# Antibody Fv designs against FliT

The target was the flagellar protein FliT from Paraburkholderia.

Target sequence: MNANAQMNQAQLVERVYAMTLEIEEAVQLSDWRRASRLTSERSPLLHSIAVGQEPASLELIRRIRALDIARLDAARTAQTELSQEYHAAVAGMNAARQYQSMARY

Starting heavy (HC) and light (LC) chains, each numbered sequentially: VH: QVQLQQPGADLVRPGVSVKLSCKASGYTFTKHFMNWVKQRPGQGLEWIGMIDPENGYTRLSQKFKDKATLTVDKSSSTAYMQLSSPTSEDSAVYYCAREHLVTLNFDYWGQGTLVTVSA VL: DIVLTQSPASLTVSLGQRATISCRASKSLSDGFYNEMEWYQQKPGQPPKLLIYRVSNLESGIPARFSGSGSRTDFTLTINPVEADDVATYYCQQIYGSPYTFGGGTKLEIK

Modelled complex:
């Protein structure tokens, strides 16, 4: 168990939320490599969020969910456009696949 | 106590749109996505879609994109599903179901509304 | 769409025996950490009730005679021992991918 596994749940949720905002920024700038890397780094923390949470953490979890769903739709639209143009599709497609696997939060 | 209140039945004429309600109580309505599920008599369950009550954002199953419209009224803590141009294929029980914040499964369900589309 | 195939479609067991219900997914439900497979019980005239989430986690208030196992594409709900109150239809559900989908159901009866 690494040092990050000793974070309390509130700290963990805040860190996941902060990483989610960084992913949002990377996507808005079309920095798909950074978005993909951050999504991979966020994944184990996101999956460590326990069922029982205090109200402030639940608010952040709801926001993470809403942001992930919106980005999944945006990524699907970008993937379709890139496939039609046969350019830059790899970066967009990788980001969309990453978000689809993570959108369950 | 979390409750999702749905009317027990709604008799619908073909082609006349109907709007089904799901009134939430016992929790903060805008904190949880709301899902809608169809069940035809003696048959299985079909997911229709979900709505974020905070901002009205929806995601629908492709099968239902031209059939169902999901909305909310935050002031009354009520979710709605409108069925457009109902046919006999739309006769079913329709459930609303709340999404758990962390696990995302459907932890509370309404009792369902039996929609009957008369010929 | 991810197809969930339940088997058997119905089963009849004696009180006190074990009932085993299978759900197979058309693609893996694993995200590398856990599998997004849920089990619901539905009695006539009632909405579905959540029994088990993420394959094997028992929902609060559900008796320990219900258990779940499996991974990736193959999942099992076990009821042991079966009691009279367990007469119902059981559904698996995946929330791994959109659209969410349900299995076709397994009707449990007591002989």
């Amino acid at each position: 168990m690494n040092a990050n596994a000793q974070m309390n749940q509130a700290q963990l949720v805040e860190r996941v939320y902060a990483m989610t905002l960084e992913i949002e920024e990377a996507v808005q700038l079309s920095d798909w490599r950074r978005a993909s890397r951050l999504t991979s780094e966020r994944s184990p923390l996101l999956h460590s969020i326990a069922v029982g949470q205090e109200p402030a953490s639940l608010e952040l979890i709801r926001r993470i969910r809403a942001l992930d769903i919106a980005r999944l739709d945006a990524a699907r639209t970008a993937q379709t456009e890139l496939s039609q143009e046969y350019h830059a599709a790899v970066a967009g497609m990788n980001a969309a696949r990453q978000y689809q696997s993570m959108a369950r939060y | 106590q979390v409750q999702l209140q749905q009317p027990g039945a709604d008799l619908v004429r073909p082609g006349v749109s109907v709007k089904l309600s799901c009134k939430a109580s016992g929790y903060t309505f805008t904190k949880h996505f709301m899902n809608w599920v169809k069940q035809r008599p003696g048959q299985g369950l079909e997911w229709i879609g979900m709505i974020d009550p905070e901002n009205g954002y929806t995601r629908l199953s492709q099968k239902f994109k031209d059939k169902a419209t999901l909305t909310v009224d935050k002031s009354s803590s009520t979710a709605y599903m409108q069925l457009s141009s109902p046919t006999s294929e739309d006769s079913a029980v329709y459930y609303c179901a709340r999404e758990h914040l962390v696990t995302l499964n459907f932890d509370y369900w309404g009792q369902g509304t039996l929609v009957t589309v008369s010929a | 769409d991810i197809v969930l195939t339940q088997s058997p479609a119905s089963l009849t067991v004696s009180l006190g025996q074990r009932a085993t219900i299978s759900c197979r997914a058309s693609k893996s439900l694993s995200d590398g950490f856990y599998n997004e497979m849920e089990w619901y019980q539905q009695k006539p005239g009632q909405p579905p009730k959540l029994l088990i989430y993420r394959v094997s986690n028992l929902e609060s208030g559900i008796p320990a005679r219900f258990s779940g196992s499996g991974s990736r594409t193959d999942f099992t709900l076990t009821i042991n021992p079966v009691e009279a109150d367990d007469v119902a239809t059981y559904y698996c559900q995946q929330i791994y991918g959109s659209p969410y989908t349900f299995g076709g159901g397994t009707k449990l009866e007591i002989k």

All structures and outcomes here were computer predictions, not laboratory measurements.

## Design 1

Three swaps came together: HC aspartate 52 to tyrosine, HC leucine 101 to tyrosine and LC isoleucine 95 to arginine. Predicted affinity fell sharply. The variant could not be placed reliably, so its contacts were unknown. Previously, HC Asp52 in CDR-H2 had formed a salt bridge with target Arg62, HC Leu101 in CDR-H3 had rested against target Leu58 and Arg62, and LC Ile95 had grazed target Arg104. Lost charge pairing and added bulk were both plausible causes.

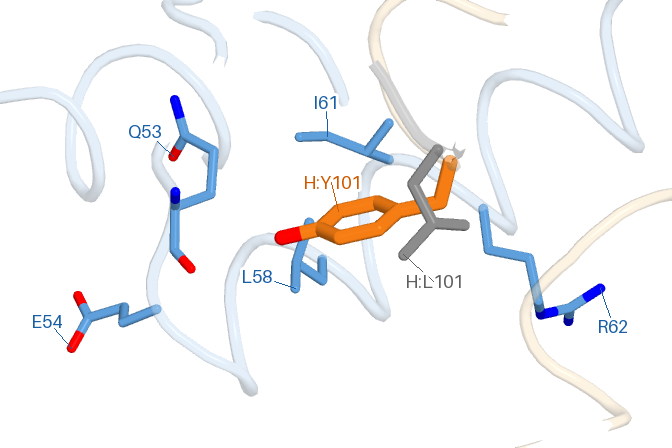
HC leucine 101 to tyrosine, overlaid on the earlier pose near target Leu58, Ile61 and Arg62, with the old side chain gray, the new one orange and target residues blue. Here and below, any dashes link polar atoms that lie close in one sampled model; the description keeps to bonds found in a majority of the models.

## Design 2

Carrying HC leucine 101 to valine, LC arginine 54 to isoleucine and LC isoleucine 95 to glutamate, the modelled complex appeared far less stable than the starting one. No dependable pose emerged. Both LC residues had been marginal to the interface, so the shorter valine failing to reach target Leu58 was one possible cause, though charge changes in the LC could also have contributed.

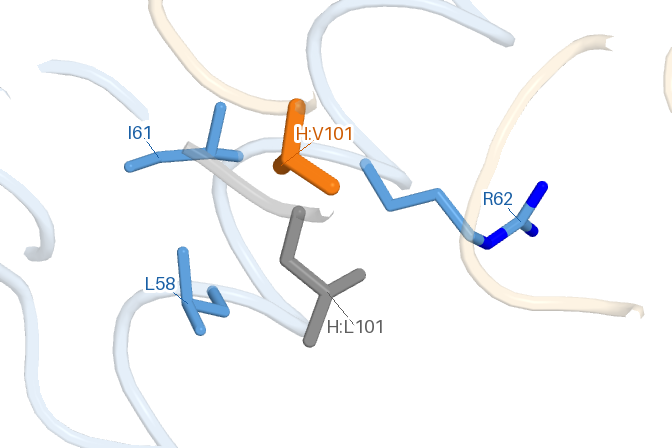
HC leucine 101 to valine, with target Leu58, Ile61 and Arg62.

## Design 3

With HC leucine 104 to proline and LC tyrosine 53 to glutamine, binding was expected to decrease. HC Pro104 still met target Arg65 but lost leucine's contacts with target Arg104 and Tyr105. LC Gln53, in the framework, gave up the tyrosine's packing on target Val51. The pose shifted, and LC Asp31 and LC Phe33 stopped packing on target His47. Proline may have distorted CDR-H3, or polar glutamine may have suited the valine poorly.

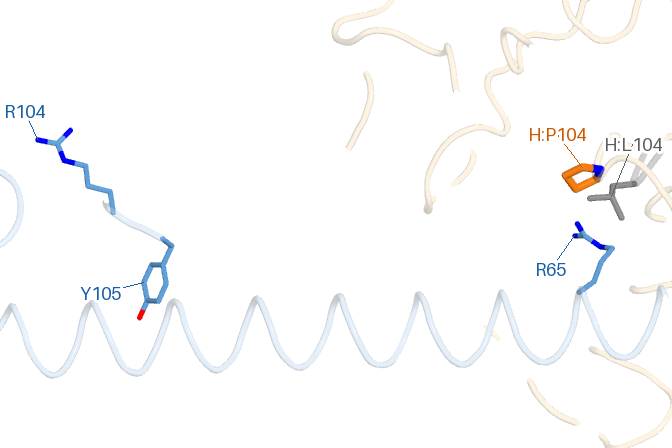
HC leucine 104 to proline, with target Arg65, Arg104 and Tyr105.

## Design 4

The combination of HC lysine 31 to histidine, HC arginine 59 to serine and LC phenylalanine 33 to glutamate had little predicted effect. HC position 31 traded a salt bridge with target Glu59 for packing on target Arg62. HC Ser59 hydrogen-bonded to target Asp73 in place of a salt bridge, and removed a positive charge near target Arg76. LC Glu33 lost the ring's contacts with target Ser43, Pro44 and His47. The pose moved, and gains and losses may have cancelled. The starting sequence remained the working design.

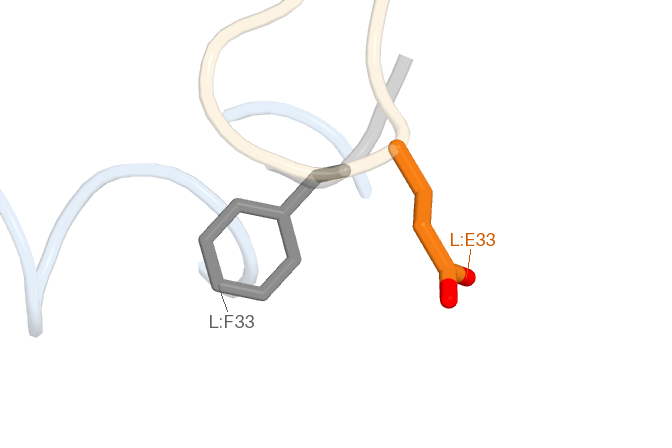
LC phenylalanine 33 to glutamate, with the old binder overlaid on the new pose and no target residue near enough to draw.

## Design 5

On its own, HC glutamate 54 to aspartate seemed neutral for predicted binding. The shorter acid in CDR-H2 formed a salt bridge with target Arg62, where glutamate had only packed, while LC Asp31 and LC Tyr96 lost touch with target Arg104. Since HC Asp52 already paired with Arg62, a second bridge may have added little. The swap was not kept.

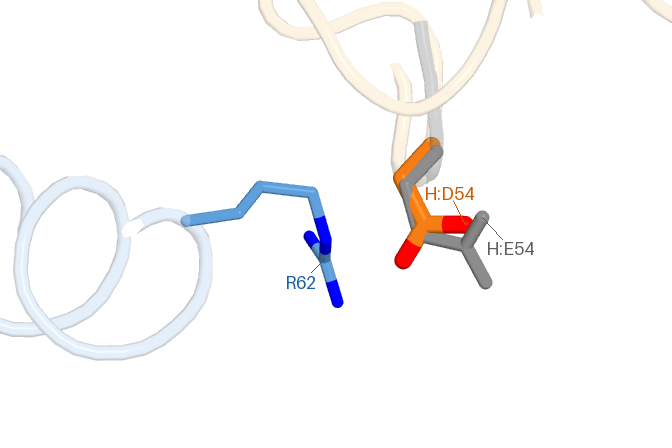
HC glutamate 54 to aspartate, with target Arg62.

## Design 6

Together, HC lysine 31 to arginine, HC leucine 104 to lysine and LC glycine 97 to serine strengthened predicted binding. HC Arg31 in CDR-H1 lay against target Leu58, whereas lysine had paired with target Glu59. HC Lys104 packed on target Arg65 despite their like charges, and LC Ser97 made no lasting contact. Elsewhere, HC Phe33 reached target Ala66 and HC Val102 reached target Ile49, while contacts with target Arg104 fell away. Extra nonpolar packing may have helped, but no single swap could be credited. All three entered the working design.

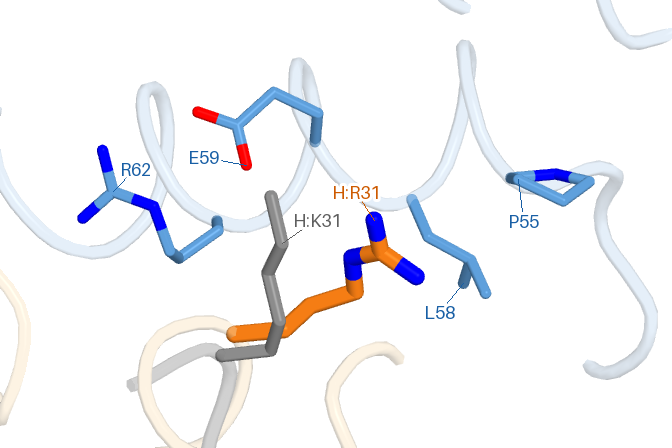
HC lysine 31 to arginine, with target Pro55, Leu58, Glu59 and Arg62.

## Design 7

Predicted affinity for the HC histidine 32 to tyrosine variant went up. Histidine had made no steady contact, and tyrosine only brushed target Leu58. However, HC His100 now packed on target Val51, and the backbone of HC Leu101 hydrogen-bonded to target Arg65. The charge conflict between HC Lys104 and Arg65 disappeared, as did LC Tyr100's hydrogen bond to that arginine. The larger ring probably acted indirectly, by settling neighboring CDR-H3. The swap was carried forward.

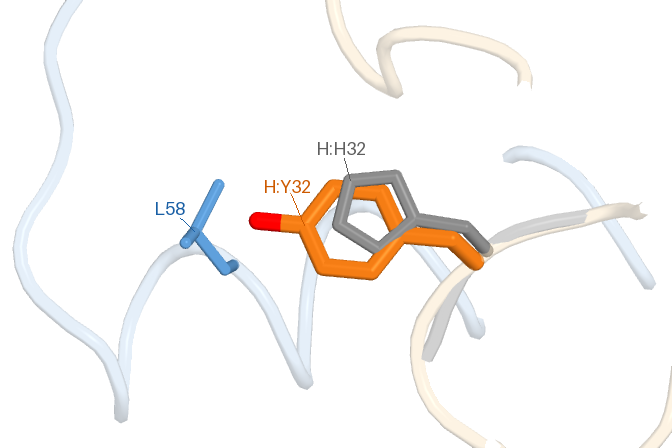
HC histidine 32 to tyrosine, with target Leu58.

## Design 8

Carrying LC aspartate 31 to leucine, the predicted complex appeared less stable than the working design. The aspartate in CDR-L1 had both packed against and hydrogen-bonded to target His47. Leucine hardly reached it, and LC Phe33 lost contact with target Ser43. The histidine seemed to favor a hydrogen-bonding partner here over a nonpolar group of similar size.

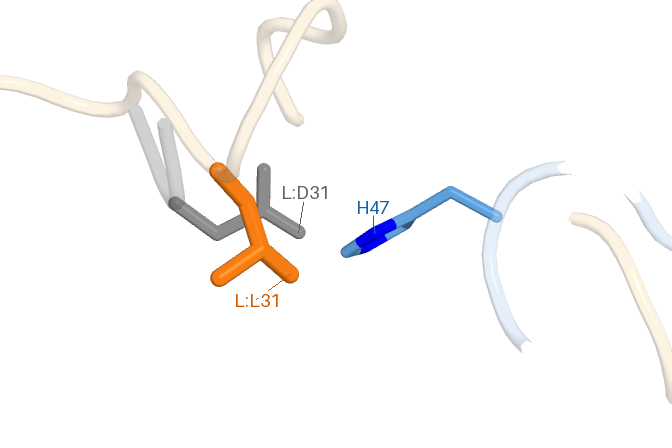
LC aspartate 31 to leucine, with target His47.

## Design 9

With HC histidine 100 to leucine and HC leucine 101 to glutamate, binding was expected to drop steeply. The variant had no trustworthy pose. The original pair had covered target Val51, Leu58 and Arg62. Although glutamate might have paired with an arginine, it would also have put a charge against nonpolar Leu58, and the loss of the histidine could have mattered too.

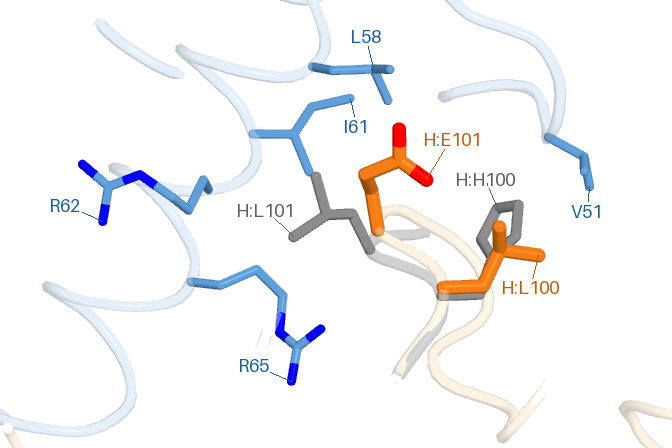
HC histidine 100 to leucine and HC leucine 101 to glutamate, overlaid on the earlier pose with target Val51, Leu58, Ile61, Arg62 and Arg65.

## Design 10

The swap of LC leucine 29 to valine had essentially no predicted effect. Neither side chain made steady contact from this CDR-L1 position, so trimming it presumably left the interface alone. The working design kept leucine.

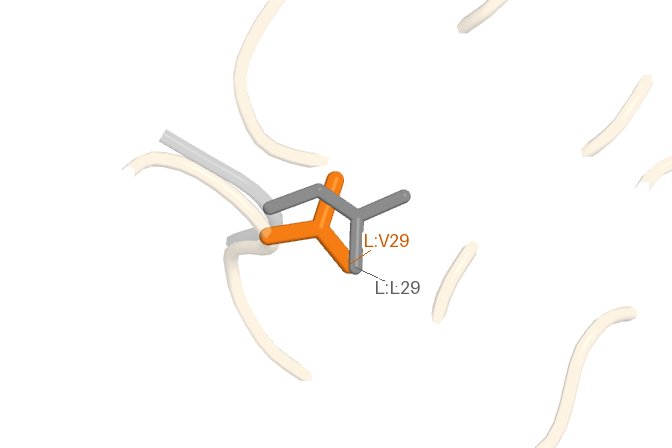
LC leucine 29 to valine, with no target residue near enough to draw.

## Design 11

The pairing of LC tyrosine 34 to tryptophan and LC isoleucine 95 to threonine seemed to help predicted binding. LC Trp34 packed on target His47 as tyrosine had, while LC position 95 stayed clear of the target. Across the interface, HC Tyr57 gained packing on target Ala70, and HC Arg59 on target Asp73. The broader ring may have seated the Fv better, but the two swaps were not separated. Both joined the working design.

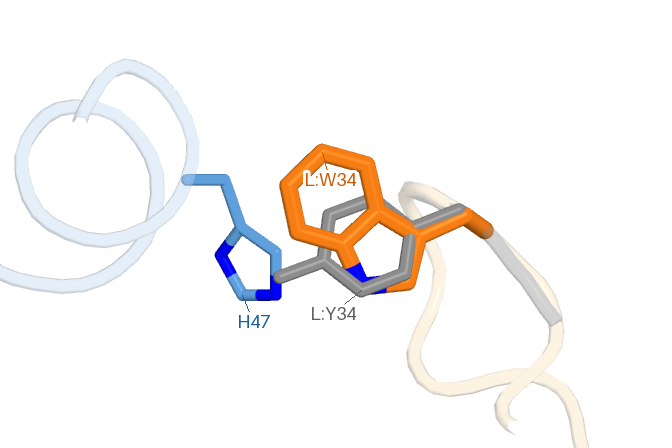
LC tyrosine 34 to tryptophan, with target His47.

## Design 12

Together, HC aspartate 52 to serine, HC leucine 101 to phenylalanine and LC tyrosine 100 to glycine greatly weakened predicted binding. No credible pose was found. The swaps removed the acid paired with target Arg62, enlarged the side chain facing target Leu58 and deleted a ring that skimmed target Arg65. As in designs 1, 2 and 9, losing HC Leu101 coincided with a collapse, suggesting a need for its particular shape.

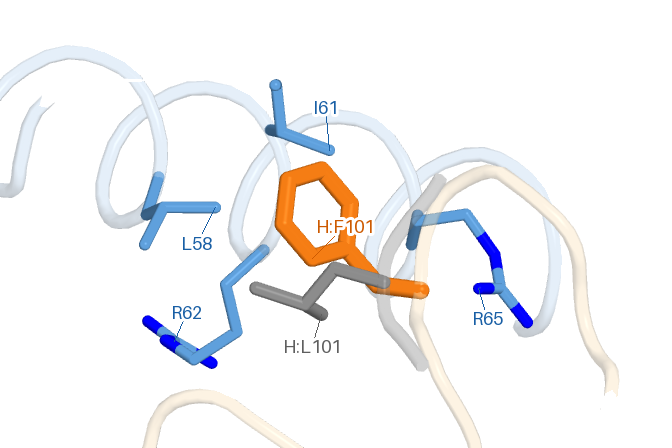
HC leucine 101 to phenylalanine, overlaid on the earlier pose with target Leu58, Ile61, Arg62 and Arg65.

## Design 13

Predicted affinity for the HC methionine 50 to tyrosine variant went down. Methionine had by then only grazed target Ile69, and tyrosine did little more, brushing that residue and target Arg65. HC Leu101 gained contact with target Ile61, but the salt bridges from HC Arg31 to target Glu59 and HC Asp52 to target Arg62 broke, and HC Tyr57 left target Ala70. The rigid ring probably displaced its neighbors.

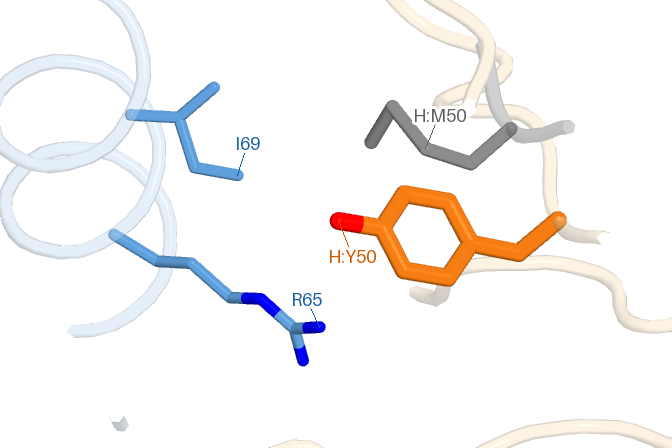
HC methionine 50 to tyrosine, with target Arg65 and Ile69.

## Design 14

Carrying HC arginine 31 to lysine and HC arginine 59 to lysine, the modelled complex appeared less stable than the working design. The lysines preserved the salt bridges to target Glu59 and Asp73, respectively. Packing was lost, however: on target Leu58 from the first, and on target Ile69 and Asp73 from the second. Arginine's broad, flat tip apparently offered something beyond charge at one or both sites.

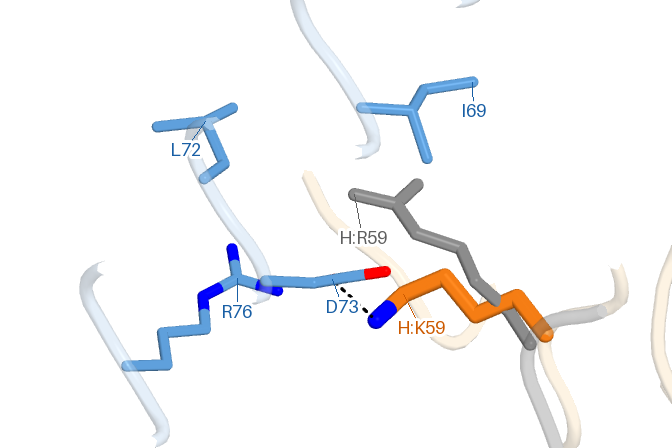
HC arginine 59 to lysine, with target Ile69, Leu72, Asp73 and Arg76.

## Design 15

With HC valine 102 to alanine, binding was expected to decrease drastically. The variant could not be positioned with confidence. Valine had nestled against Ile49 and Val51 in a target loop, and alanine was probably too small to cover them. As a lone swap, this was the clearest evidence for a CDR-H3 anchor.

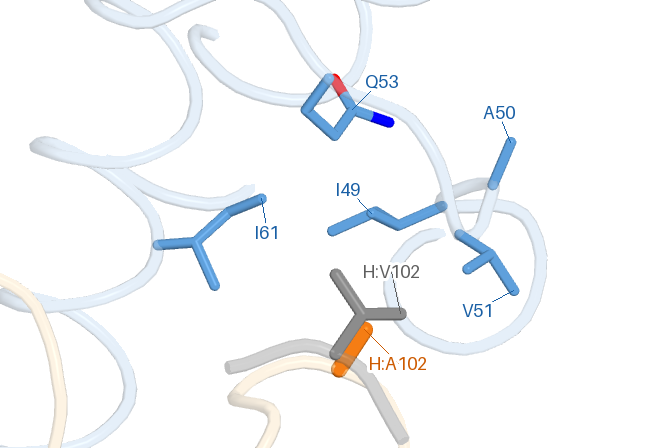
HC valine 102 to alanine, overlaid on the earlier pose with target Ile49, Ala50, Val51, Gln53 and Ile61.

## Final design

Design 11 was the best overall, with a confidently modelled interface and much stronger predicted binding than the start. It had acquired HC Arg31, Tyr32 and Lys104, and LC Trp34, Thr95 and Ser97.

Final sequence: VH: QVQLQQPGADLVRPGVSVKLSCKASGYTFTRYFMNWVKQRPGQGLEWIGMIDPENGYTRLSQKFKDKATLTVDKSSSTAYMQLSSPTSEDSAVYYCAREHLVTKNFDYWGQGTLVTVSA VL: DIVLTQSPASLTVSLGQRATISCRASKSLSDGFWNEMEWYQQKPGQPPKLLIYRVSNLESGIPARFSGSGSRTDFTLTINPVEADDVATYYCQQTYSSPYTFGGGTKLEIK

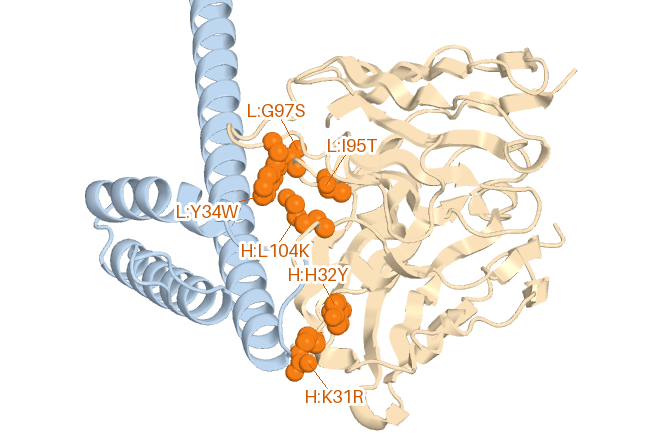
The whole final complex, with the target pale blue, the binder pale orange and side chains that differ from the start as orange spheres.

## What this target wants from a binder

The predictions favored aliphatic side chains in CDR-H3: HC Val102 against target Ile49 and Val51, and probably HC Leu101 against target Leu58, although that leucine was never changed alone. HC Tyr32 appeared to support this loop.

Along the target helix, the favored design set acids against arginines, with HC Asp52 at target Arg62 and HC Glu99 at target Arg65. HC Arg31 and Arg59 supplied both charge and packing at target Glu59 and Asp73, while HC Phe33 and Tyr57 covered target Ile69. Target His47 was best served by hydrogen-bonding LC Asp31 with an aromatic neighbor, LC Trp34. Contacts with target Arg104 appeared dispensable.

The predictions argued against shrinking HC Val102, replacing HC Leu101, putting a bulky ring at HC position 50, making LC position 31 nonpolar, or exchanging both HC Arg31 and Arg59 for lysine.